The target is a PilZ domain-containing protein from Hyphomonas, and the binder is an antibody Fv made of a heavy-chain variable domain (HC) and a light-chain variable domain (LC), each numbered sequentially.

Target sequence: MTTMNRRGRRTQLAETGLIRIGLFRKLQCEIRDVSPGGARIVIPEGAELPEEFRMRLPHFKTPRHCIRRWQCGSETGVEFKQD

Starting design: VH: EVQLQESGPSLVKPSQTLSLTCSVTGDSVTNNPWSWIRKFPGNKLEYMGYISSKGKTGYHPSLKSRISITRDTSKNQYYLQLNSVTTEDTATYYCARINEPYWGQGTSVTVSS VL: DIVLTQSPATLSVTPGDSVSLSCRASQSISSSLHWYQQKSHESPRLLIKYGSTLESGIPSRFSGSGSGTDFTLSINSVETEDFGMYFCQQIKGTPFTFGGGTKLEIK

A model of the two together, with the target as the first chain:
């Protein structure tokens, strides 16, 4: 008997990020992975991201400054800009 | 290490369907978006389309009526189908990962009677 | 679609020459551009990612510059193994179009 419950739980949970675009628009995204240098995220279908934007991630106190590196449909790779 | 390998027939008759397989090792077809690209005689590259980590597809507009990209997650493979081929579809076909690019070795396909 | 125009189409040089290859995008792609080398019967080899980042294992005589619409691949002191085709690819958004290529050949 394998411990299948741990794998099933991990695949069901995705962390949510919050992107700010301009003064009035916020966009929720799914965070696929995160590293110190960047993240891969899924945005709502049909959405367009600016070249630079701020994104609030779980586990970070302040929003991260992101540079849009690539976008493939709703999947987007971003780099985190350093100070 | 991520490796991609194309496989399928090297010769297809006009009006038939070209079917190719990309076998992926070192990564999962559900972890990244994956693409098909072809190189025509004369050294011109054409981006054909992709399948996303969530299984959504996007196709080059010139191919949209004839192309299908699918996957089998249990085999860790994704596939190209190109319907109603003509001699203009003769090319070397590549599978490639989009994020942090890795390319297969390519497979040469000739469309001829 | 974003069109990438590469120039020149062919560049004939002697080993030891330093050269620059141009890629121009029809609209801004920021720095979302890759440069590839492709020799006969091989798959494309990534040289430069995101406009200017040298891929691991690529000789330092290769460099990339530019952003927005104008990009340059530079080869300082061309070596005999550098002859072949060079392509740019935009990865800002799908379709991830390629330039028409520059053939680097021996004079």
């Amino acid at each position: 008997m394998t411990t299948m419950n741990r794998r099933g739980r991990r695949t069901q949970l995705a962390e949510t990020g919050l992107i700010r675009i301009g003064l009035f628009r916020k966009l929720q995204c799914e965070i696929r992975d995160v590293s110190p240098g960047g993240a891969r995220i899924v945005i709502p279908e049909g959405a367009e991201l600016p070249e630079e934007f701020r994104m609030r991630l779980p586990h970070f106190k302040t929003p991260r400054h992101c540079i849009r590196r690539w976008q493939c449909g709703s999947e987007t790779g971003v780099e985190f800009k350093q100070d | 290490e991520v490796q991609l390998q194309e496989s399928g027939p090297s010769l297809v008759k006009p009006s038939q369907t070209l079917s190719l397989t990309c076998s992926v090792t070192g990564d999962s077809v559900t972890n990244n978006p994956w693409s098909w690209i072809r190189k025509f005689p004369g050294n011109k590259l054409e981006y054909m389309g992709y399948i996303s980590s969530k299984g959504k597809t996007g196709y080059h507009p010139s191919l949209k009526s004839r192309i299908s990209i699918t996957r089998d997650t249990s085999k860790n493979q994704y596939y190209l189908q190109l319907n109603s081929v003509t001699t203009e579809d003769t090319a070397t076909y590549y599978c490639a990962r989009i994020n942090e690019p890795y390319w297969g070795q390519g497979t040469s396909v000739t469309v001829s009677s | 679609d974003i069109v990438l125009t590469q120039s020149p189409a062919t560049l004939s040089v002697t080993p030891g020459d330093s050269v620059s290859l141009s890629c121009r995008a029809s609209q801004s792609i920021s720095s979302s551009l890759h440069w590839y080398q492709q020799k006969s019967h091989e798959s494309p080899r990534l040289l430069i990612k995101y406009g200017s980042t040298l891929e691991s294992g690529i000789p330092s005589r290769f460099s990339g510059s530019g952003s927005g619409t104008d990009f340059t691949l530079s080869i300082n002191s061309v070596e005999t193994e550098d002859f072949g085709m060079y392509f740019c690819q935009q990865i800002k958004g799908t379709p991830f179009t390629f330039g028409g290529g520059t053939k680097l050949e021996i004079k």

All structures here are models, and every binding effect is a prediction computed from those modelled interfaces, not a measurement.

The first design takes the starting sequence as the template and makes the change LC S30T. S30 sits in CDR-L1, where it rests against the target's E51. Computed binding stays about level, so the template is kept. T30 touches E51 just as S30 does. The added methyl group leaves the small hydroxyl side chain much as it was, which probably explains the flat result.

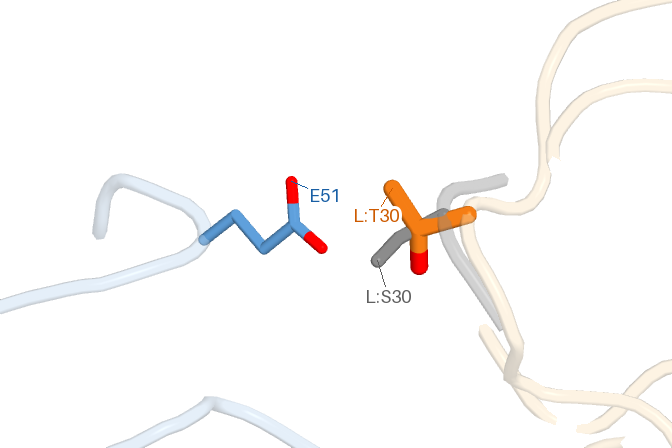
Close-up of LC S30T beside the target's E51, with the old side chain in gray, the new one in orange and the target in blue. In every panel, a dashed line is a polar contact in that particular model; a bond that most other predictions lack is treated as absent in the text.

HC V29I enlarges a nonpolar side chain in CDR-H1. In the template, V29 has no steady contact with the target. Computed binding is again essentially unchanged, and the template stands. I29 makes no steady contact either, although LC Y50 now also lies against W70. A change this conservative, away from the target, would be expected to matter little.

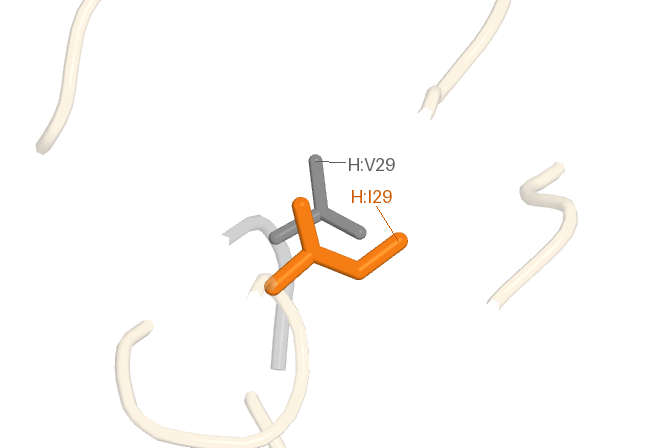
Close-up of HC V29I, with no target residue near enough to be drawn.

LC K92S replaces a long, charged side chain in CDR-L3. K92 lies along the target's R68, a residue of like charge; its backbone hydrogen-bonds to R68 and pairs with the backbone of Q71. Computed binding neither rises nor falls appreciably, and the template is retained. S92 keeps the backbone bond to R68 and adds one from its side chain, but loses the pairing with Q71. Elsewhere, HC S52 and the backbone of HC K54 gain hydrogen bonds to E75. Relief from the like charge may be offset by the loss of side-chain surface.

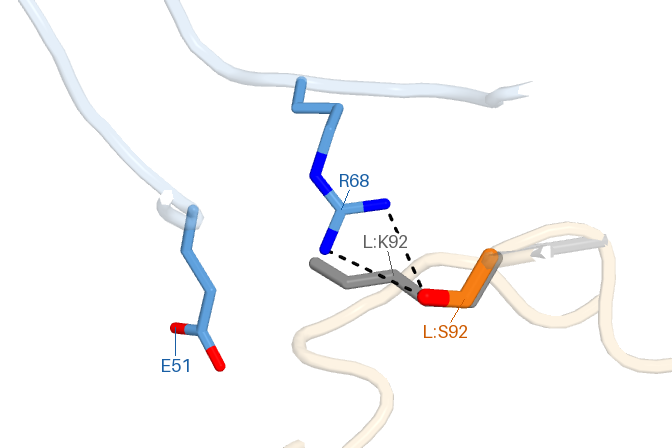
Close-up of LC K92S, with the target's E51 and R68 drawn.

HC I98V trims a nonpolar side chain in CDR-H3, where I98 packs against the target's C72. Computed binding goes up, and this design becomes the template. V98 reaches both W70 and C72, while HC K54 gives up its contact with V42. The likely reason is that the slightly smaller side chain fits better here while remaining nonpolar.

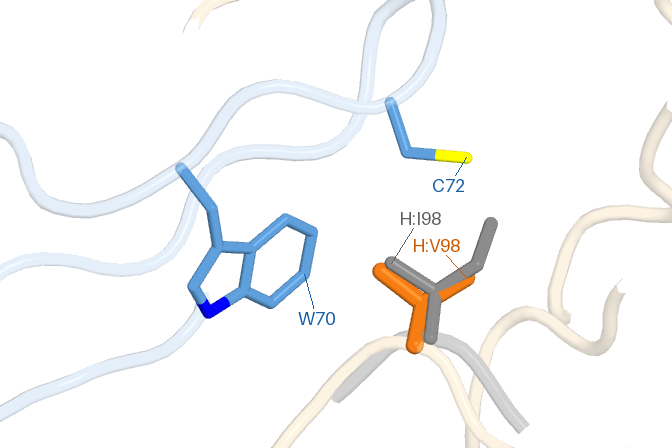
Close-up of HC I98V, with the target's W70 and C72 drawn.

LC F96W puts a larger aromatic ring system in CDR-L3. F96 packs against the target's Q71 and C72. Computed binding goes down by a large margin, and the template is unchanged. W96 still touches C72 but no longer Q71. Two hydrogen bonds are also lost elsewhere, from HC N99 to W70 and from the LC S32 side chain to the backbone of R69. The extra bulk may be too much for this position, since aromatic character itself is preserved.

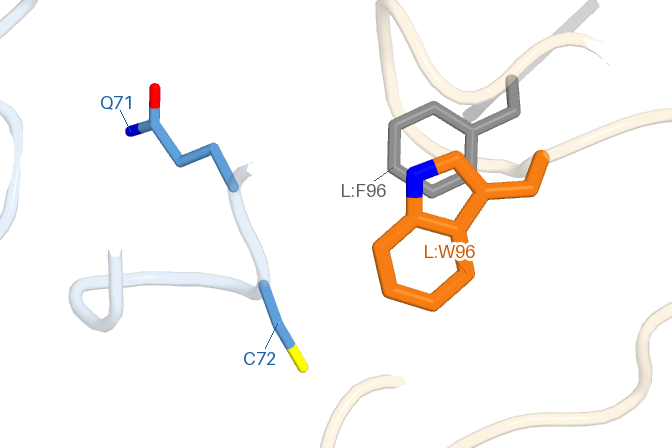
Close-up of LC F96W, with the target's Q71 and C72 drawn.

HC N31R brings a positive charge into CDR-H1. N31 hydrogen-bonds to the target's R40 through both its backbone and its side chain. Computed binding holds about steady, so the template does not move. R31 keeps only the backbone bond. That surviving bond may account for much of the tolerance, though the contacts do not show why placing an arginine near R40 carries no clear penalty.

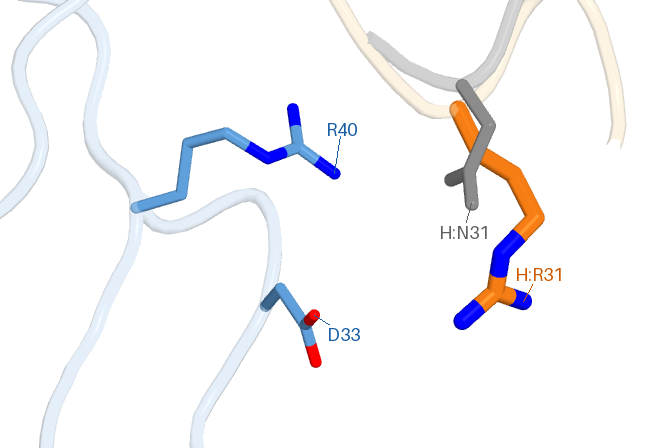
Close-up of HC N31R, with the target's D33 and R40 drawn.

LC S32N swaps a small hydroxyl side chain in CDR-L1 for a larger amide. The side chain of S32 hydrogen-bonds to the backbone of the target's R69. Computed binding goes down, and the template is kept. N32 comes only marginally near R68 and R69 and makes no such bond. HC Y50 and HC S52 gain contacts with G73 and E75, but HC P33 loses E75, LC I91 loses W70, and the LC K92 backbone loses its pairing with Q71. The larger amide seems a poor substitute for the compact hydroxyl.

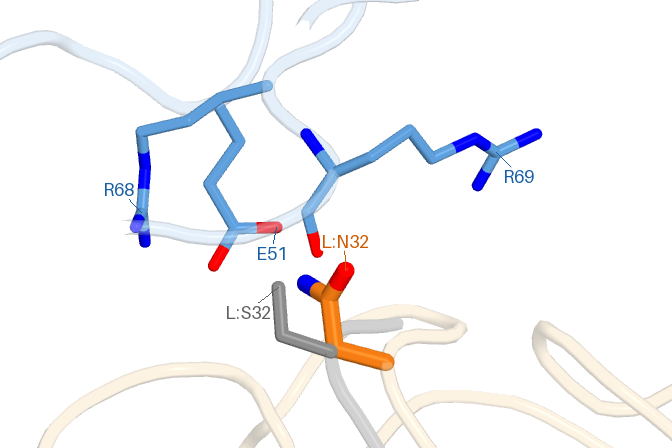
Close-up of LC S32N, with the target's E51, R68 and R69 drawn.

LC I91S replaces a nonpolar side chain in CDR-L3 with a small polar one. I91 packs against the target's W70, and its backbone pairs with that of Q71. Computed binding falls, leaving the template in place. S91 retains the backbone pairing but not the contact with W70, and the neighboring K92 loses its own pairing with Q71. The loss of nonpolar surface beside a tryptophan is the likely cause.

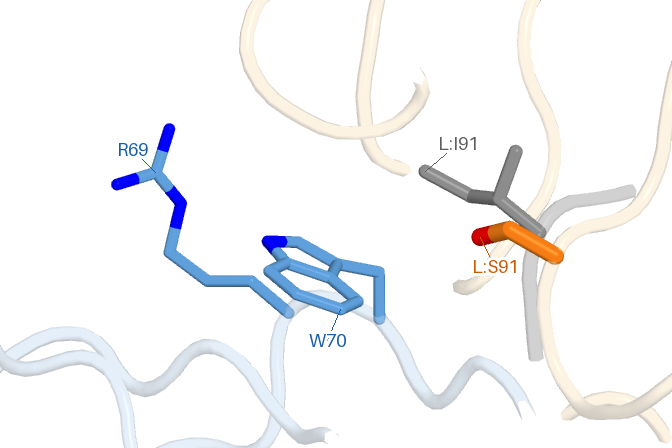
Close-up of LC I91S, with the target's R69 and W70 drawn.

HC N99D exchanges a neutral amide in CDR-H3 for an acid of nearly the same size. N99 touches the target's R40 and W70 and hydrogen-bonds to W70. Computed binding goes up strongly, and this design is the new template. D99 keeps both the contact and the hydrogen bond with W70, though it no longer packs against R40. HC K54 regains V42, while HC V98 loses C72. With size nearly constant, the new negative charge is the plausible source of the gain, since it suits an arginine-rich part of the target, even though no salt bridge appears.

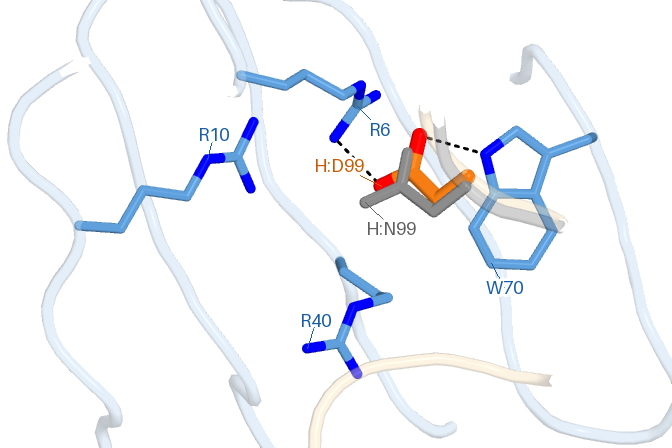
Close-up of HC N99D, with the old binder laid onto the new pose and the target's R6, R10, R40 and W70 drawn.

HC D99L tests a nonpolar side chain at the same CDR-H3 position. D99 packs against the target's W70 and hydrogen-bonds to it. Computed binding drops sharply, and the template remains. L99 still lies against W70 but cannot make the hydrogen bond. On the light chain, S30 loses E51, F96 loses Q71, and the I91 backbone loses its pairing with Q71. Removing both the charge and the polar group probably costs more than leucine's nonpolar contact returns.

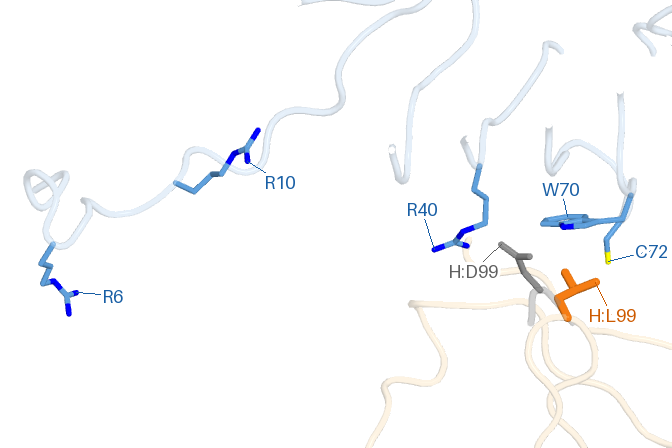
Close-up of HC D99L, with the target's R6, R10, R40, W70 and C72 drawn.

HC S53N enlarges a polar side chain in CDR-H2. The S53 side chain hydrogen-bonds to the target's R32 and E75, and its backbone also bonds to E75. Computed binding goes down steeply, so the template is retained. N53 keeps the backbone bond and packs against E75, but both side-chain bonds disappear; LC S30 gains one to E51. The small hydroxyl appears better suited to this charged pair than the bulkier amide.

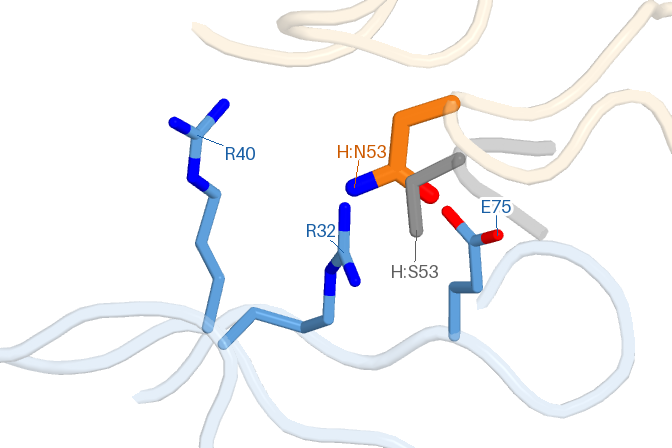
Close-up of HC S53N, with the target's R32, R40 and E75 drawn.

HC N32L places a nonpolar side chain in CDR-H1. N32 makes only slight contact with the target's R40. Computed binding falls far below that of the template, which is kept. L32 packs more fully against R40, and the HC K54 backbone and LC S30 gain hydrogen bonds to E75 and E51, while the LC I91 backbone loses its pairing with Q71. More contact is evidently not enough: leucine offers a charged arginine no polar partner. Even so, the listed contacts do not fully explain so large a drop.

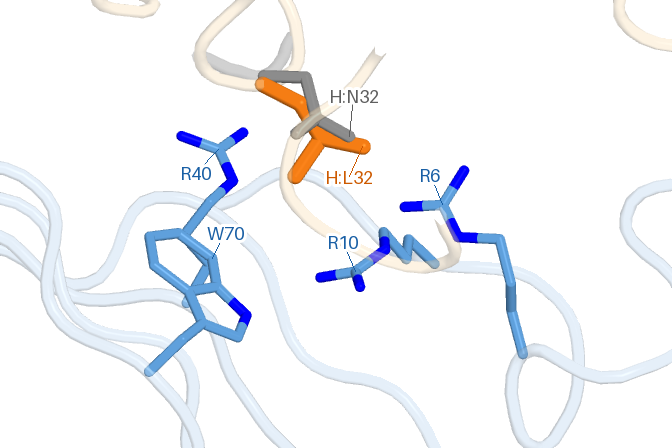
Close-up of HC N32L, with the target's R6, R10, R40 and W70 drawn.

LC K92W returns to CDR-L3 with a large aromatic side chain. K92 packs against the target's R68 despite their like charge, and its backbone pairs with that of Q71. Computed binding goes up, and the template now carries this change. W92 covers both E51 and R68, and its backbone hydrogen-bonds to R68 instead of pairing with Q71. Contacts on the heavy chain also shift: S53 gains a hydrogen bond to R40, for example, while the T30 backbone loses one to R32. A broad aromatic surface without the lysine's charge is a likely reason for the gain.

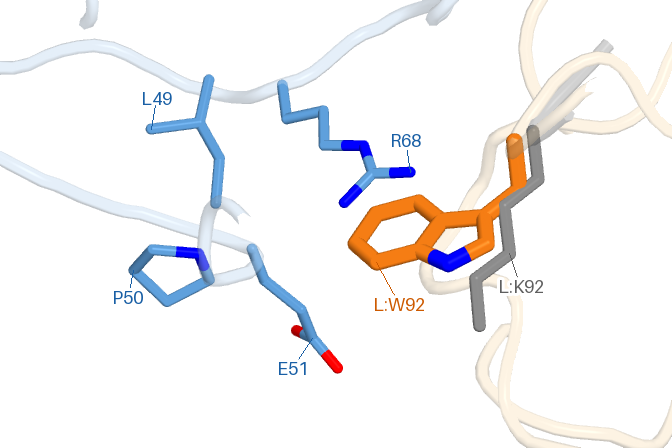
Close-up of LC K92W, with the target's L49, P50, E51 and R68 drawn.

HC D99M tries a longer, flexible nonpolar side chain in CDR-H3. D99 packs against the target's W70 and hydrogen-bonds to it. Computed binding goes down, and the template is unchanged. M99 touches W70 and C72 but makes no hydrogen bond. HC S53 also loses its bond to R40, and HC V98 its contact with C72. As with leucine, added nonpolar contact does not seem to replace the acid's charge and polarity.

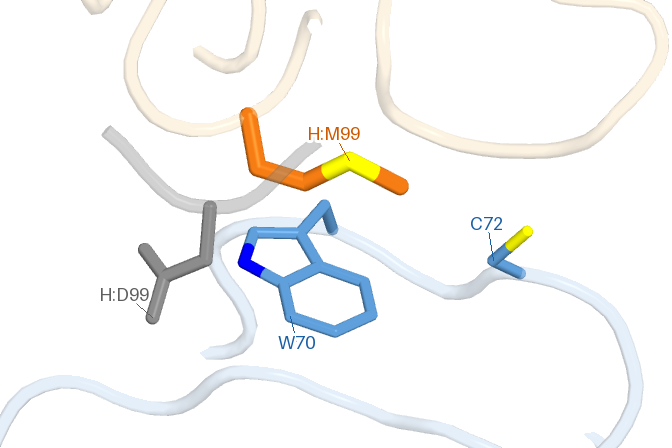
Close-up of HC D99M, with the target's W70 and C72 drawn.

HC N31Q lengthens the amide side chain in CDR-H1. N31 hydrogen-bonds to the target's R40 through its backbone. Computed binding is roughly the same, and the template stands. Q31 makes the same backbone bond, which any side chain here could in principle leave intact, and this probably explains the small effect.

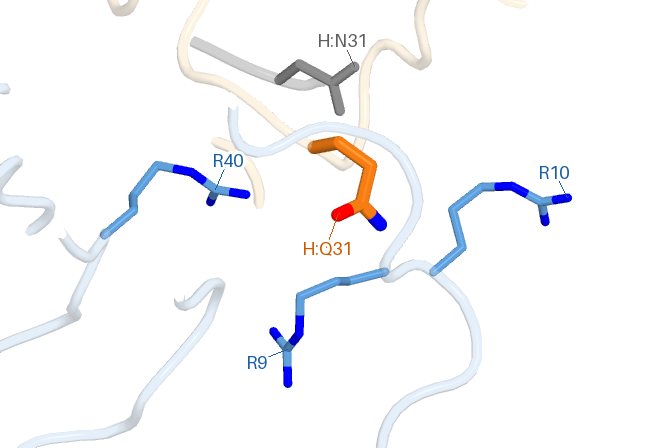
Close-up of HC N31Q, with the target's R9, R10 and R40 drawn.

The best design overall is the one that combines HC I98V/N99D with LC K92W, and its computed binding is far above that of the starting design.

Best design: VH: EVQLQESGPSLVKPSQTLSLTCSVTGDSVTNNPWSWIRKFPGNKLEYMGYISSKGKTGYHPSLKSRISITRDTSKNQYYLQLNSVTTEDTATYYCARVDEPYWGQGTSVTVSS VL: DIVLTQSPATLSVTPGDSVSLSCRASQSISSSLHWYQQKSHESPRLLIKYGSTLESGIPSRFSGSGSGTDFTLSINSVETEDFGMYFCQQIWGTPFTFGGGTKLEIK

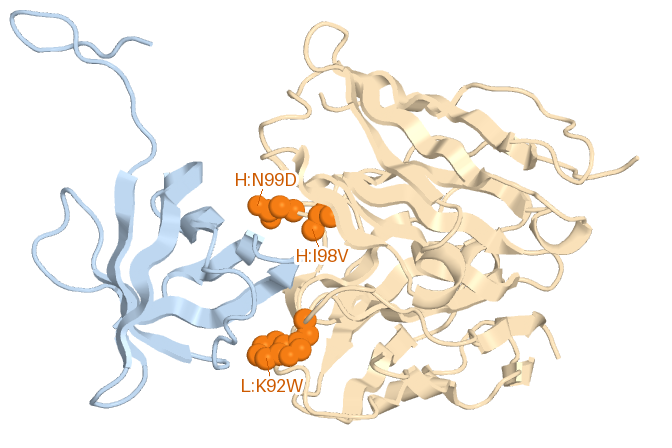
The whole complex, with the target in pale blue, the binder in pale orange and the side chains that differ from the start as orange spheres.

For this target, the predictions favor a nonpolar center bordered by carefully placed polar groups. Around W70 and C72, HC 98 favors a compact nonpolar side chain, valine over isoleucine. LC 91 needs nonpolar surface against W70, and LC 96 favors phenylalanine over the bulkier tryptophan. HC 99 favors an acid: asparagine is weaker, and leucine and methionine both lose ground.

At the edges, small hydroxyls matter. Serine is preferred to asparagine at HC 53, where it bonds to R32 and E75, and at LC 32, where it bonds to the backbone of R69. LC 92 favors a broad aromatic side chain over E51 and R68; serine there only matches lysine, although it was tried before HC 99 became an acid. HC 31 tolerates asparagine, arginine and glutamine, all of which keep the backbone bond to R40, whereas HC 32 should not become leucine. HC K54 and K56 form modelled salt bridges with E30 and E45 and are sensible to keep, though neither was varied.

What to avoid, then, is extra bulk where a small side chain already bonds well, and nonpolar replacements for polar groups near the arginines.